Substitutions in a nanobody designed against a bacterial plasmid maintenance system killer protein

Target, plasmid maintenance system killer: MHIGTFRHRGLKRLYEDDDGSLLPAGSVRKLKAILAALQFADNLSQVQTVPGWKLHPLRGGRKGQYSITVTGNWRVTFTFKGNVVTDLNFEDYH

Starting nanobody, numbered sequentially along the chain: QVQLVESGGGLVQPGRSLRLSCAASGYNIRLYYTAWYRQAPGKQRELVASIILAAIKNYADSVKGRFTISRDNGKNTVYLQMNSLKPEDTAVYYCNVNKGEYWGQGTQVTVSS

All structures and binding outcomes described here were computed rather than measured.

I52V/I56L was expected to weaken binding relative to the starting design. Binder Ile52 and Ile56, both in CDR2, had shared a largely nonpolar target surface: Ile52 lay against Ala36, Ala37, Phe40 and Ala41, and Ile56 against Ala37, Gln46, Val47 and Val50. The variant could not be placed reliably, suggesting that even modest changes in side-chain length or branching mattered here.

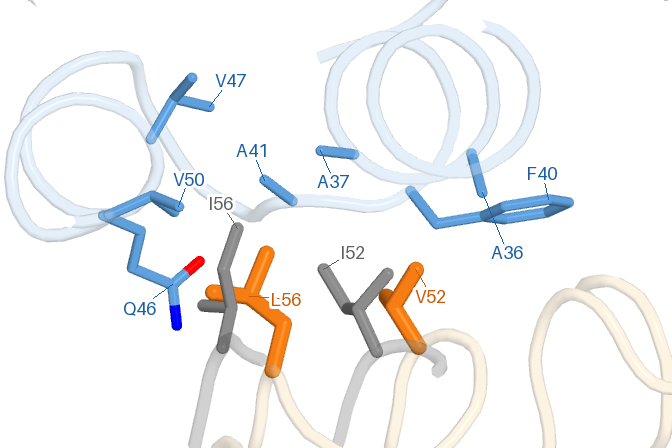
I52V/I56L near target Ala37, Phe40 and Val50, with old side chains in gray, new ones in orange and target residues in blue. Throughout, dashed lines are the polar contacts of just the one model drawn; the text counts only contacts that most of the models share.

For Y32V/L53V/K99W, the model indicated greatly impaired binding. Binder Tyr32 (CDR1) had covered target Ala36 and Phe40, and Leu53 (CDR2) had covered Ala33 and Ala36. Binder Lys99 (CDR3) had rested on target Phe40, hydrogen-bonded to its backbone and formed a salt bridge with Asp42. No dependable pose emerged; the valines may have been too short, and tryptophan could not supply the charge.

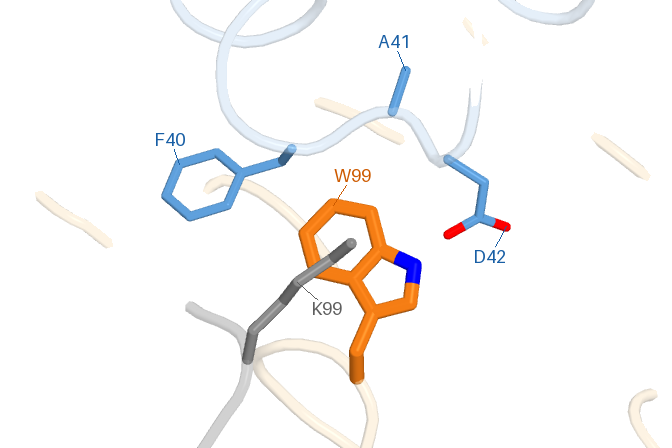
K99W beside target Phe40, Ala41 and Asp42.

Judged against the running best, still the starting design, L53Y/K99L conferred much poorer predicted binding. The binding mode became uncertain. Tyrosine may have been too bulky for the leucine site over target Ala33 and Ala36, while leucine at binder position 99 offered neither the hydrogen bond nor the salt bridge of lysine.

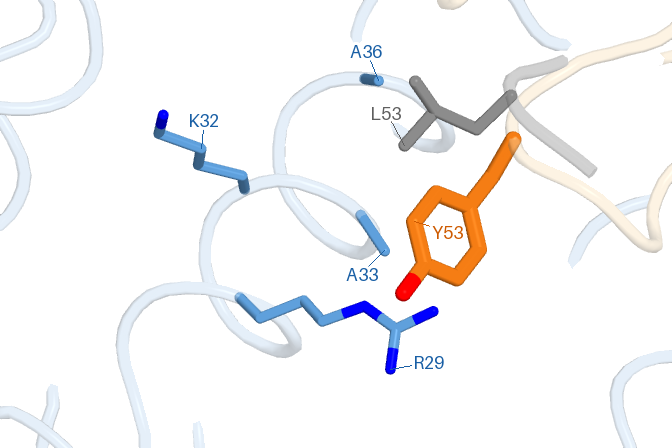
L53Y, laid onto the earlier design's pose, near target Ala33 and Ala36.

A55L/N98D probably brought a gain in affinity, according to the model, and became the running best. Binder Ala55 in CDR2 had made no consistent contact, whereas Leu55 reached target Trp53. In CDR3, Asp98 lay against target Phe40 as Asn98 had, although binder Lys99 no longer paired with target Asp42. Added hydrophobic burial against the tryptophan was a plausible explanation, but the substitutions were not tested separately.

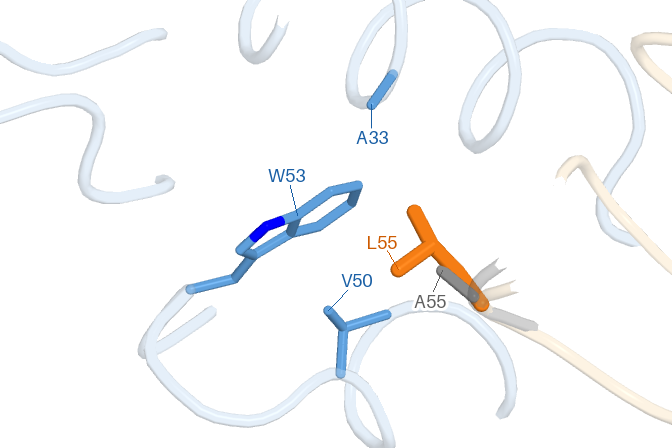
A55L near target Ala33, Val50 and Trp53.

Y33L/K99R was a large predicted loss for binding. Binder Tyr33 (CDR1) and Lys99 had both touched target Phe40, and the variant had no well-defined pose. Arginine preserved the positive charge, so either the shape of lysine or the aromatic ring of tyrosine, or both, appeared to matter.

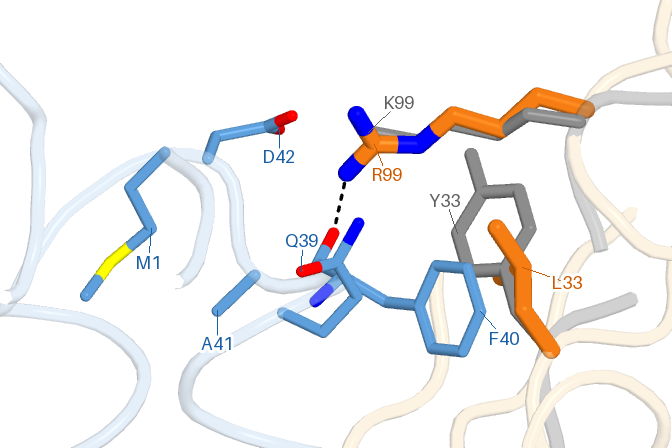
Y33L/K99R around target Phe40 and Asp42.

The binder with Y33R/I52F was predicted to be much weaker than the running best. Its position on the target was unresolved. Arginine replaced an aromatic neighbor of target Phe40 with a charge, and phenylalanine may have crowded the space that binder Ile52 filled beside target Ala36, Ala37 and Ala41.

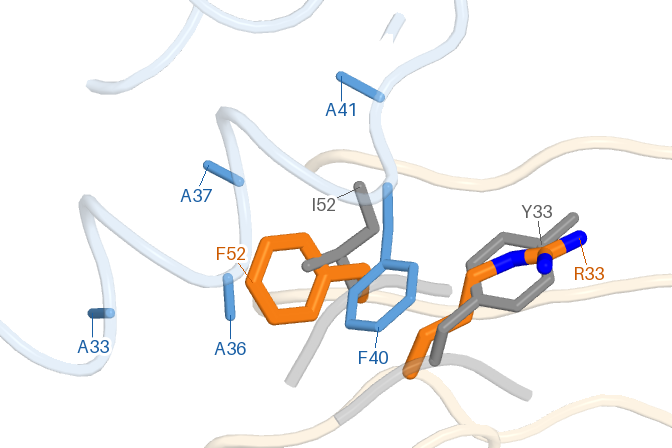
Y33R/I52F near target Ala36, Ala37, Phe40 and Ala41.

R30A/L55M/I56P was expected to weaken binding sharply. In CDR1, Arg30 had formed a salt bridge with target Asp18, whereas Ala30 only grazed Phe40. Binder Met55 met target Ala37, Ala41 and Gln46 instead of Trp53, and Pro56 merely brushed Thr49 where isoleucine had engaged Gln46 and Val50. The pose shifted, separating binder Ile52 from target Ala41 and binder Leu53 from target Ala36. Proline may have distorted CDR2.

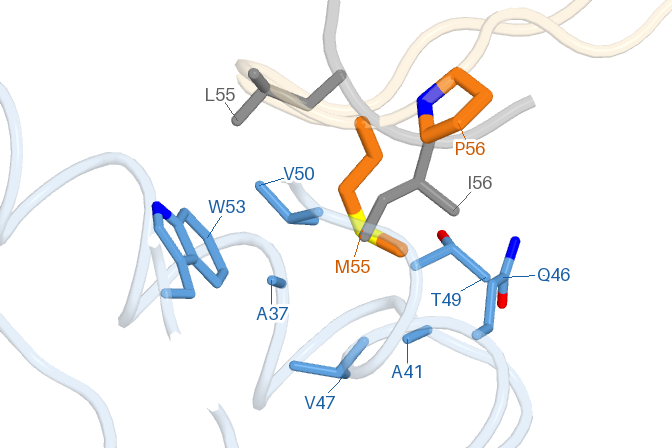
L55M/I56P near target Ala37, Gln46, Thr49, Val50 and Trp53.

For N28P/Y32L/K57S, the model indicated essentially unaltered binding, and the running best was retained. In CDR1, Pro28 gained contact with target Asp18, while Leu32 kept Ala36 but lost Phe40. Position 57 in CDR2 stayed off the interface. Elsewhere, binder Ile29 reached target Tyr15 and binder Leu55 reached target Val50, but binder Leu53 left target Ala36. These changes may have offset one another.

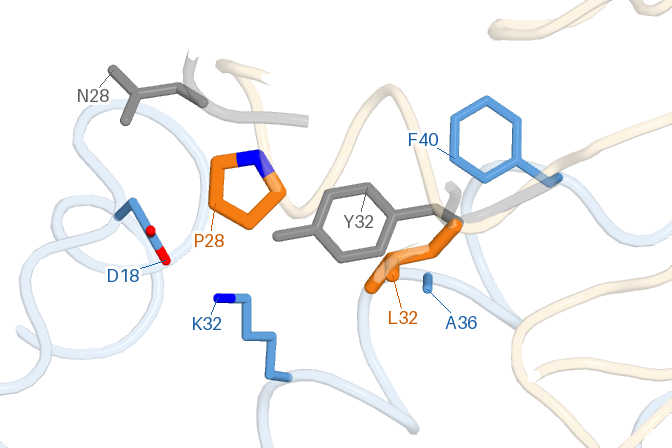
N28P/Y32L near target Asp18, Ala36 and Phe40.

Judged against the running best, R30S/Y32L/A54E conferred improved predicted binding and was carried forward. Binder Ser30 gave up the salt bridge to target Asp18, which was evidently dispensable. Leu32 covered target Ala36 and Phe40 as tyrosine had, consistent with a nonpolar side chain sufficing there. Position 54 in CDR2 made no lasting contact before or after. The contacts did not explain the gain.

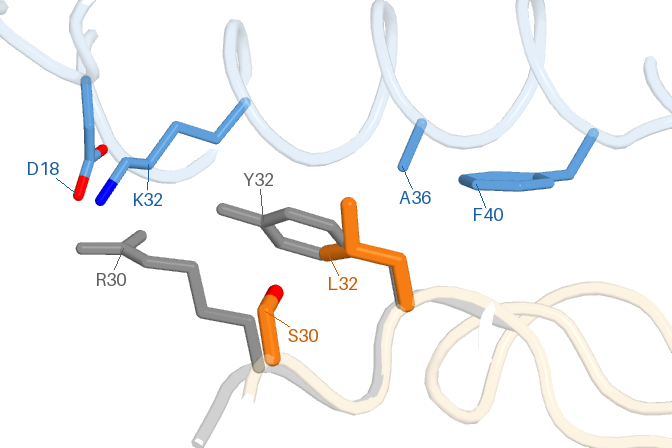
R30S/Y32L near target Asp18, Ala36 and Phe40.

T34M/G100K probably gave a further gain in modelled affinity and became the running best. Neither position, in CDR1 and CDR3 respectively, contacted the target steadily in either design. However, binder Asn58 in CDR2 now met target Gln46, and binder Lys99 recovered its salt bridge with target Asp42. The effect was presumably indirect, perhaps through loop positioning, and could not be assigned to either substitution.

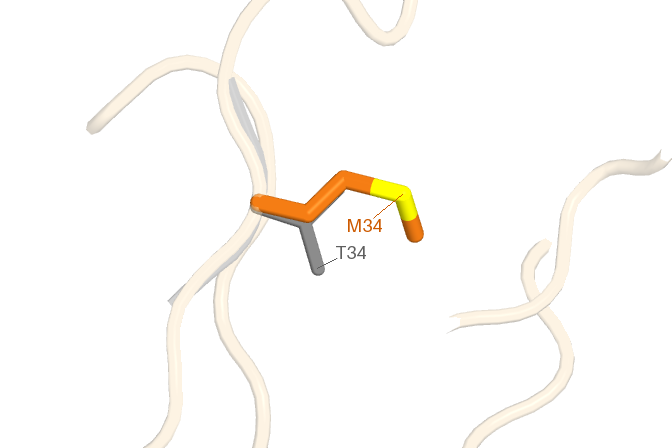
T34M, with no target residue close enough to be drawn.

I29G/K57S was predicted to be binding-neutral and was not adopted. Both binder positions lacked sustained target contacts before and after substitution. Binder Ile56 lost contact with target Ala37, apparently at little cost.

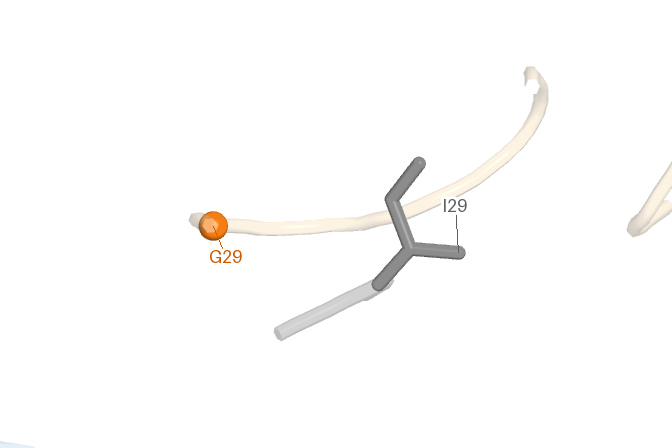
I29G, with the old binder laid onto the new pose and no target residue near enough to be drawn.

The binder with N28P/E101D was comparable to the running best in predicted binding and was also set aside. Neither the proline in CDR1 nor the shorter acid in CDR3 engaged the target, and nor had the residues they replaced, which probably accounted for the tolerance.

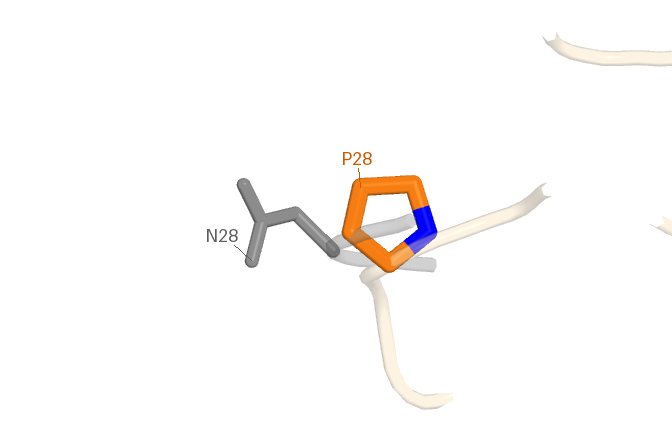
N28P, with no target residue within drawing range.

L32V/I52P/L53E was expected to weaken binding severely. The replaced binder residues had together covered target Ala33, Ala36, Ala37, Phe40 and Ala41, and no credible complex was obtained. Valine shortened a hydrophobic side chain, proline constrained the CDR2 backbone, and glutamate introduced a charge where leucine had faced alanines; any of these could have disrupted packing.

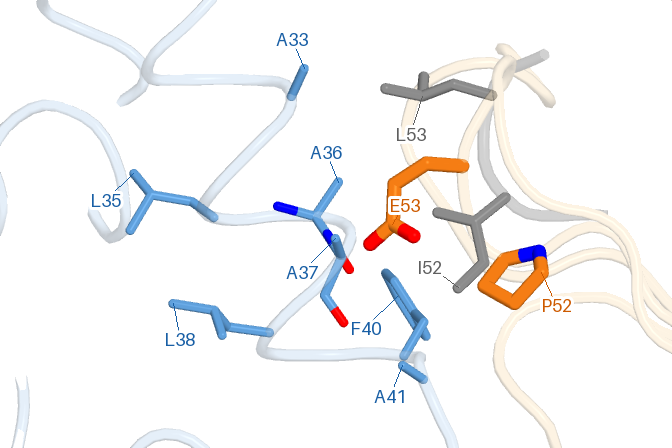
I52P/L53E, laid onto the earlier design's pose, near target Ala33, Ala36, Ala37 and Phe40.

For N28P/I29G/K57S, the model indicated no appreciable change in binding, leaving the running best in place. None of these binder positions held a target contact before or after, and binder Ile56 again lost target Ala37. Combining substitutions from earlier neutral variants revealed no added benefit.

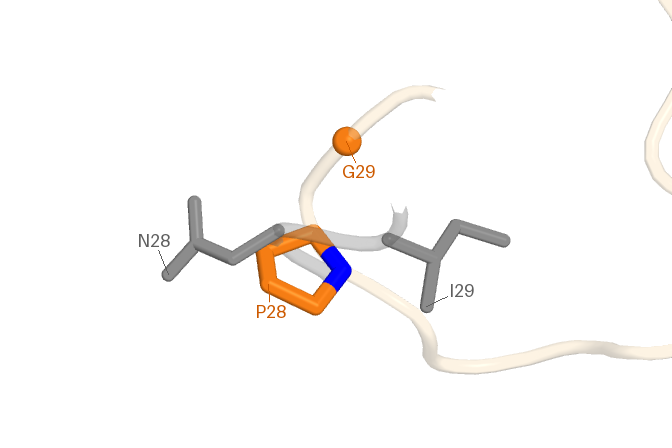
N28P/I29G, with no target residue close enough to be drawn.

Judged against the running best, S30R/L31I/L32E conferred greatly diminished predicted binding. In CDR1, the restored Arg30 did not regain its salt bridge, and position 31 remained off the interface. Binder Glu32 still lay against target Ala36 and Phe40. The likeliest cost was placing a carboxylate, which prefers water, on the nonpolar surface that leucine had covered.

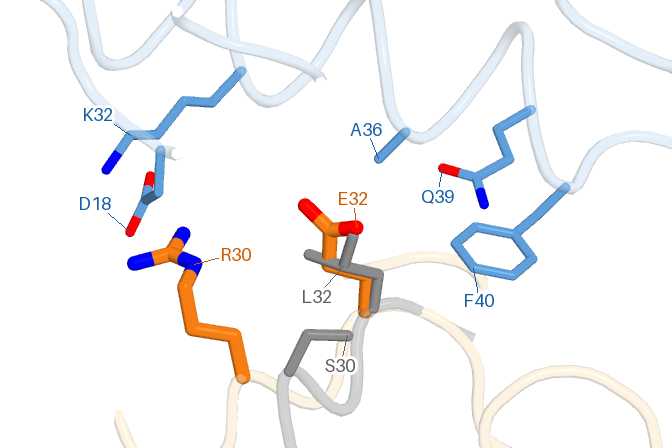
S30R/L32E near target Asp18, Ala36 and Phe40.

Y33R/K99G probably caused a large loss in modelled affinity. Gly99 lost the interactions of lysine, but binder Arg33 took them over, keeping the Tyr33 contact with target Phe40 while hydrogen-bonding to that residue's backbone and pairing with Asp42. Meanwhile, binder Leu32 lost target Ala36, and binder Ile52 lost target Ala36 and Ala37. Supplying the polar interactions from another position apparently did not compensate for the poorer packing.

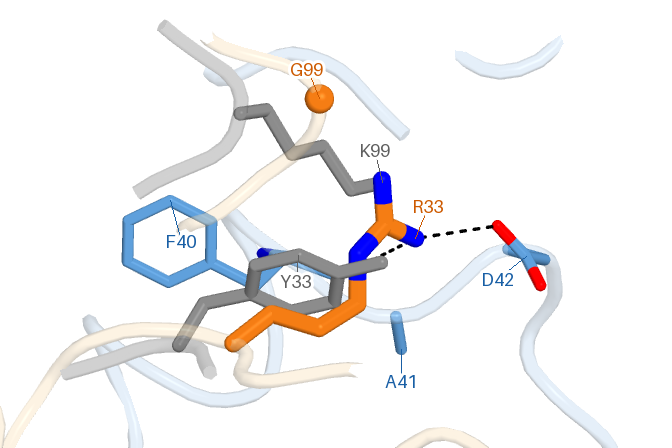
Y33R/K99G beside target Phe40, Ala41 and Asp42.

L32F/L53Y/I56N was a large predicted loss for binding. Binder Phe32 touched target Lys32 and Ala36 but not Phe40. Binder Tyr53 hydrogen-bonded to target Arg29 and kept Ala33 but left Ala36. Binder Asn56 hydrogen-bonded to the target Gln46 backbone in place of packing against Ala37, Gln46 and Val50. Binder Leu55 and Asn58 also lost target Trp53 and Gln46, respectively. The new hydrogen bonds seemed a poor exchange for hydrophobic coverage.

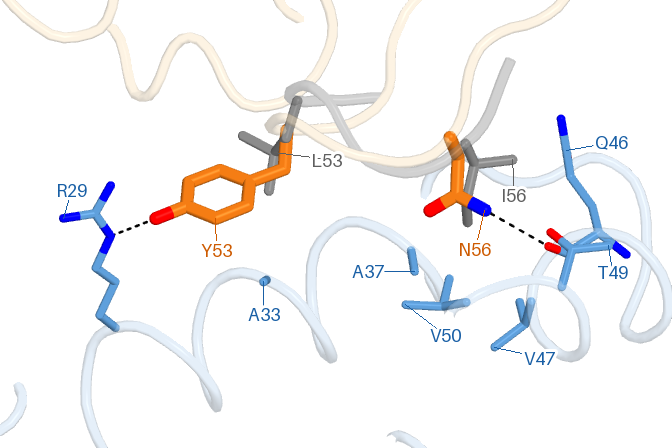
L53Y/I56N near target Arg29, Ala33, Gln46 and Val50.

The binder with L32D/N58K/K99G was predicted to be far weaker than the running best. No trustworthy pose was found. Aspartate put a charge at the position that had faced target Ala36 and Phe40, lysine replaced the asparagine beside target Gln46, and glycine removed the partner of target Asp42. Their individual costs could not be separated.

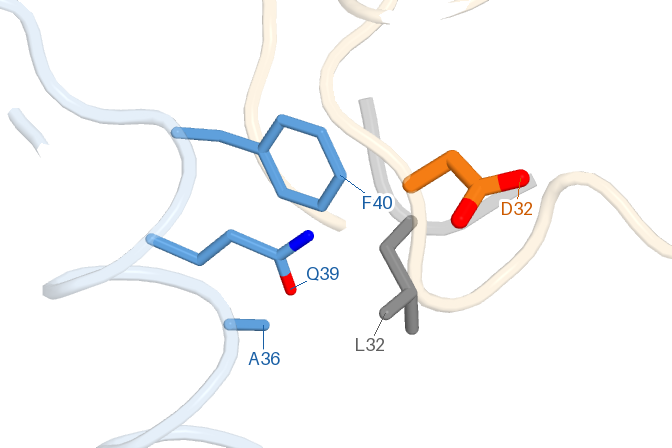
L32D, laid onto the earlier design's pose, near target Ala36, Gln39 and Phe40.

The best design overall carried R30S/Y32L/T34M/A54E/A55L/N98D/G100K. It had a confidently modelled interface and was predicted to bind far better than the starting nanobody.

Final sequence: QVQLVESGGGLVQPGRSLRLSCAASGYNISLLYMAWYRQAPGKQRELVASIILELIKNYADSVKGRFTISRDNGKNTVYLQMNSLKPEDTAVYYCNVDKKEYWGQGTQVTVSS

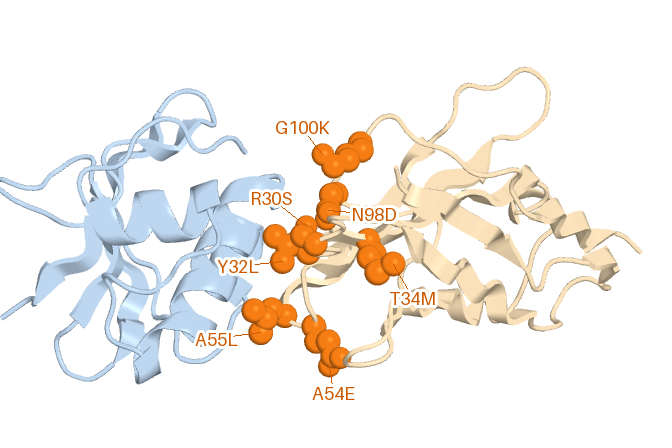
The whole final complex, with the target in pale blue, the binder in pale orange and side chains differing from the start as orange spheres.

The predictions favored hydrophobic coverage of the target's helical surface around Ala33, Ala36, Ala37 and Phe40, extending to loop residues Val50 and Trp53. Aliphatic side chains at binder Leu32, Ile52, Leu53, Leu55 and Ile56 provided most of it, with tyrosine also tolerated at position 32. Binder Tyr33 and Asp98 flanked target Phe40, and binder Asn58 met target Gln46. Binder Lys99 combined packing on target Phe40 with a hydrogen bond to its backbone and a salt bridge to Asp42. Binder positions 28, 29, 57 and 101 tolerated the changes tried, and the salt bridge to target Asp18 was unnecessary.

The predictions disfavored variants that replaced Tyr33 or Lys99, placed acids at binder positions 32 or 53, or put proline, polar or differently shaped side chains at positions 52, 53 and 56. Because every variant combined substitutions, these preferences remained inferences rather than isolated effects.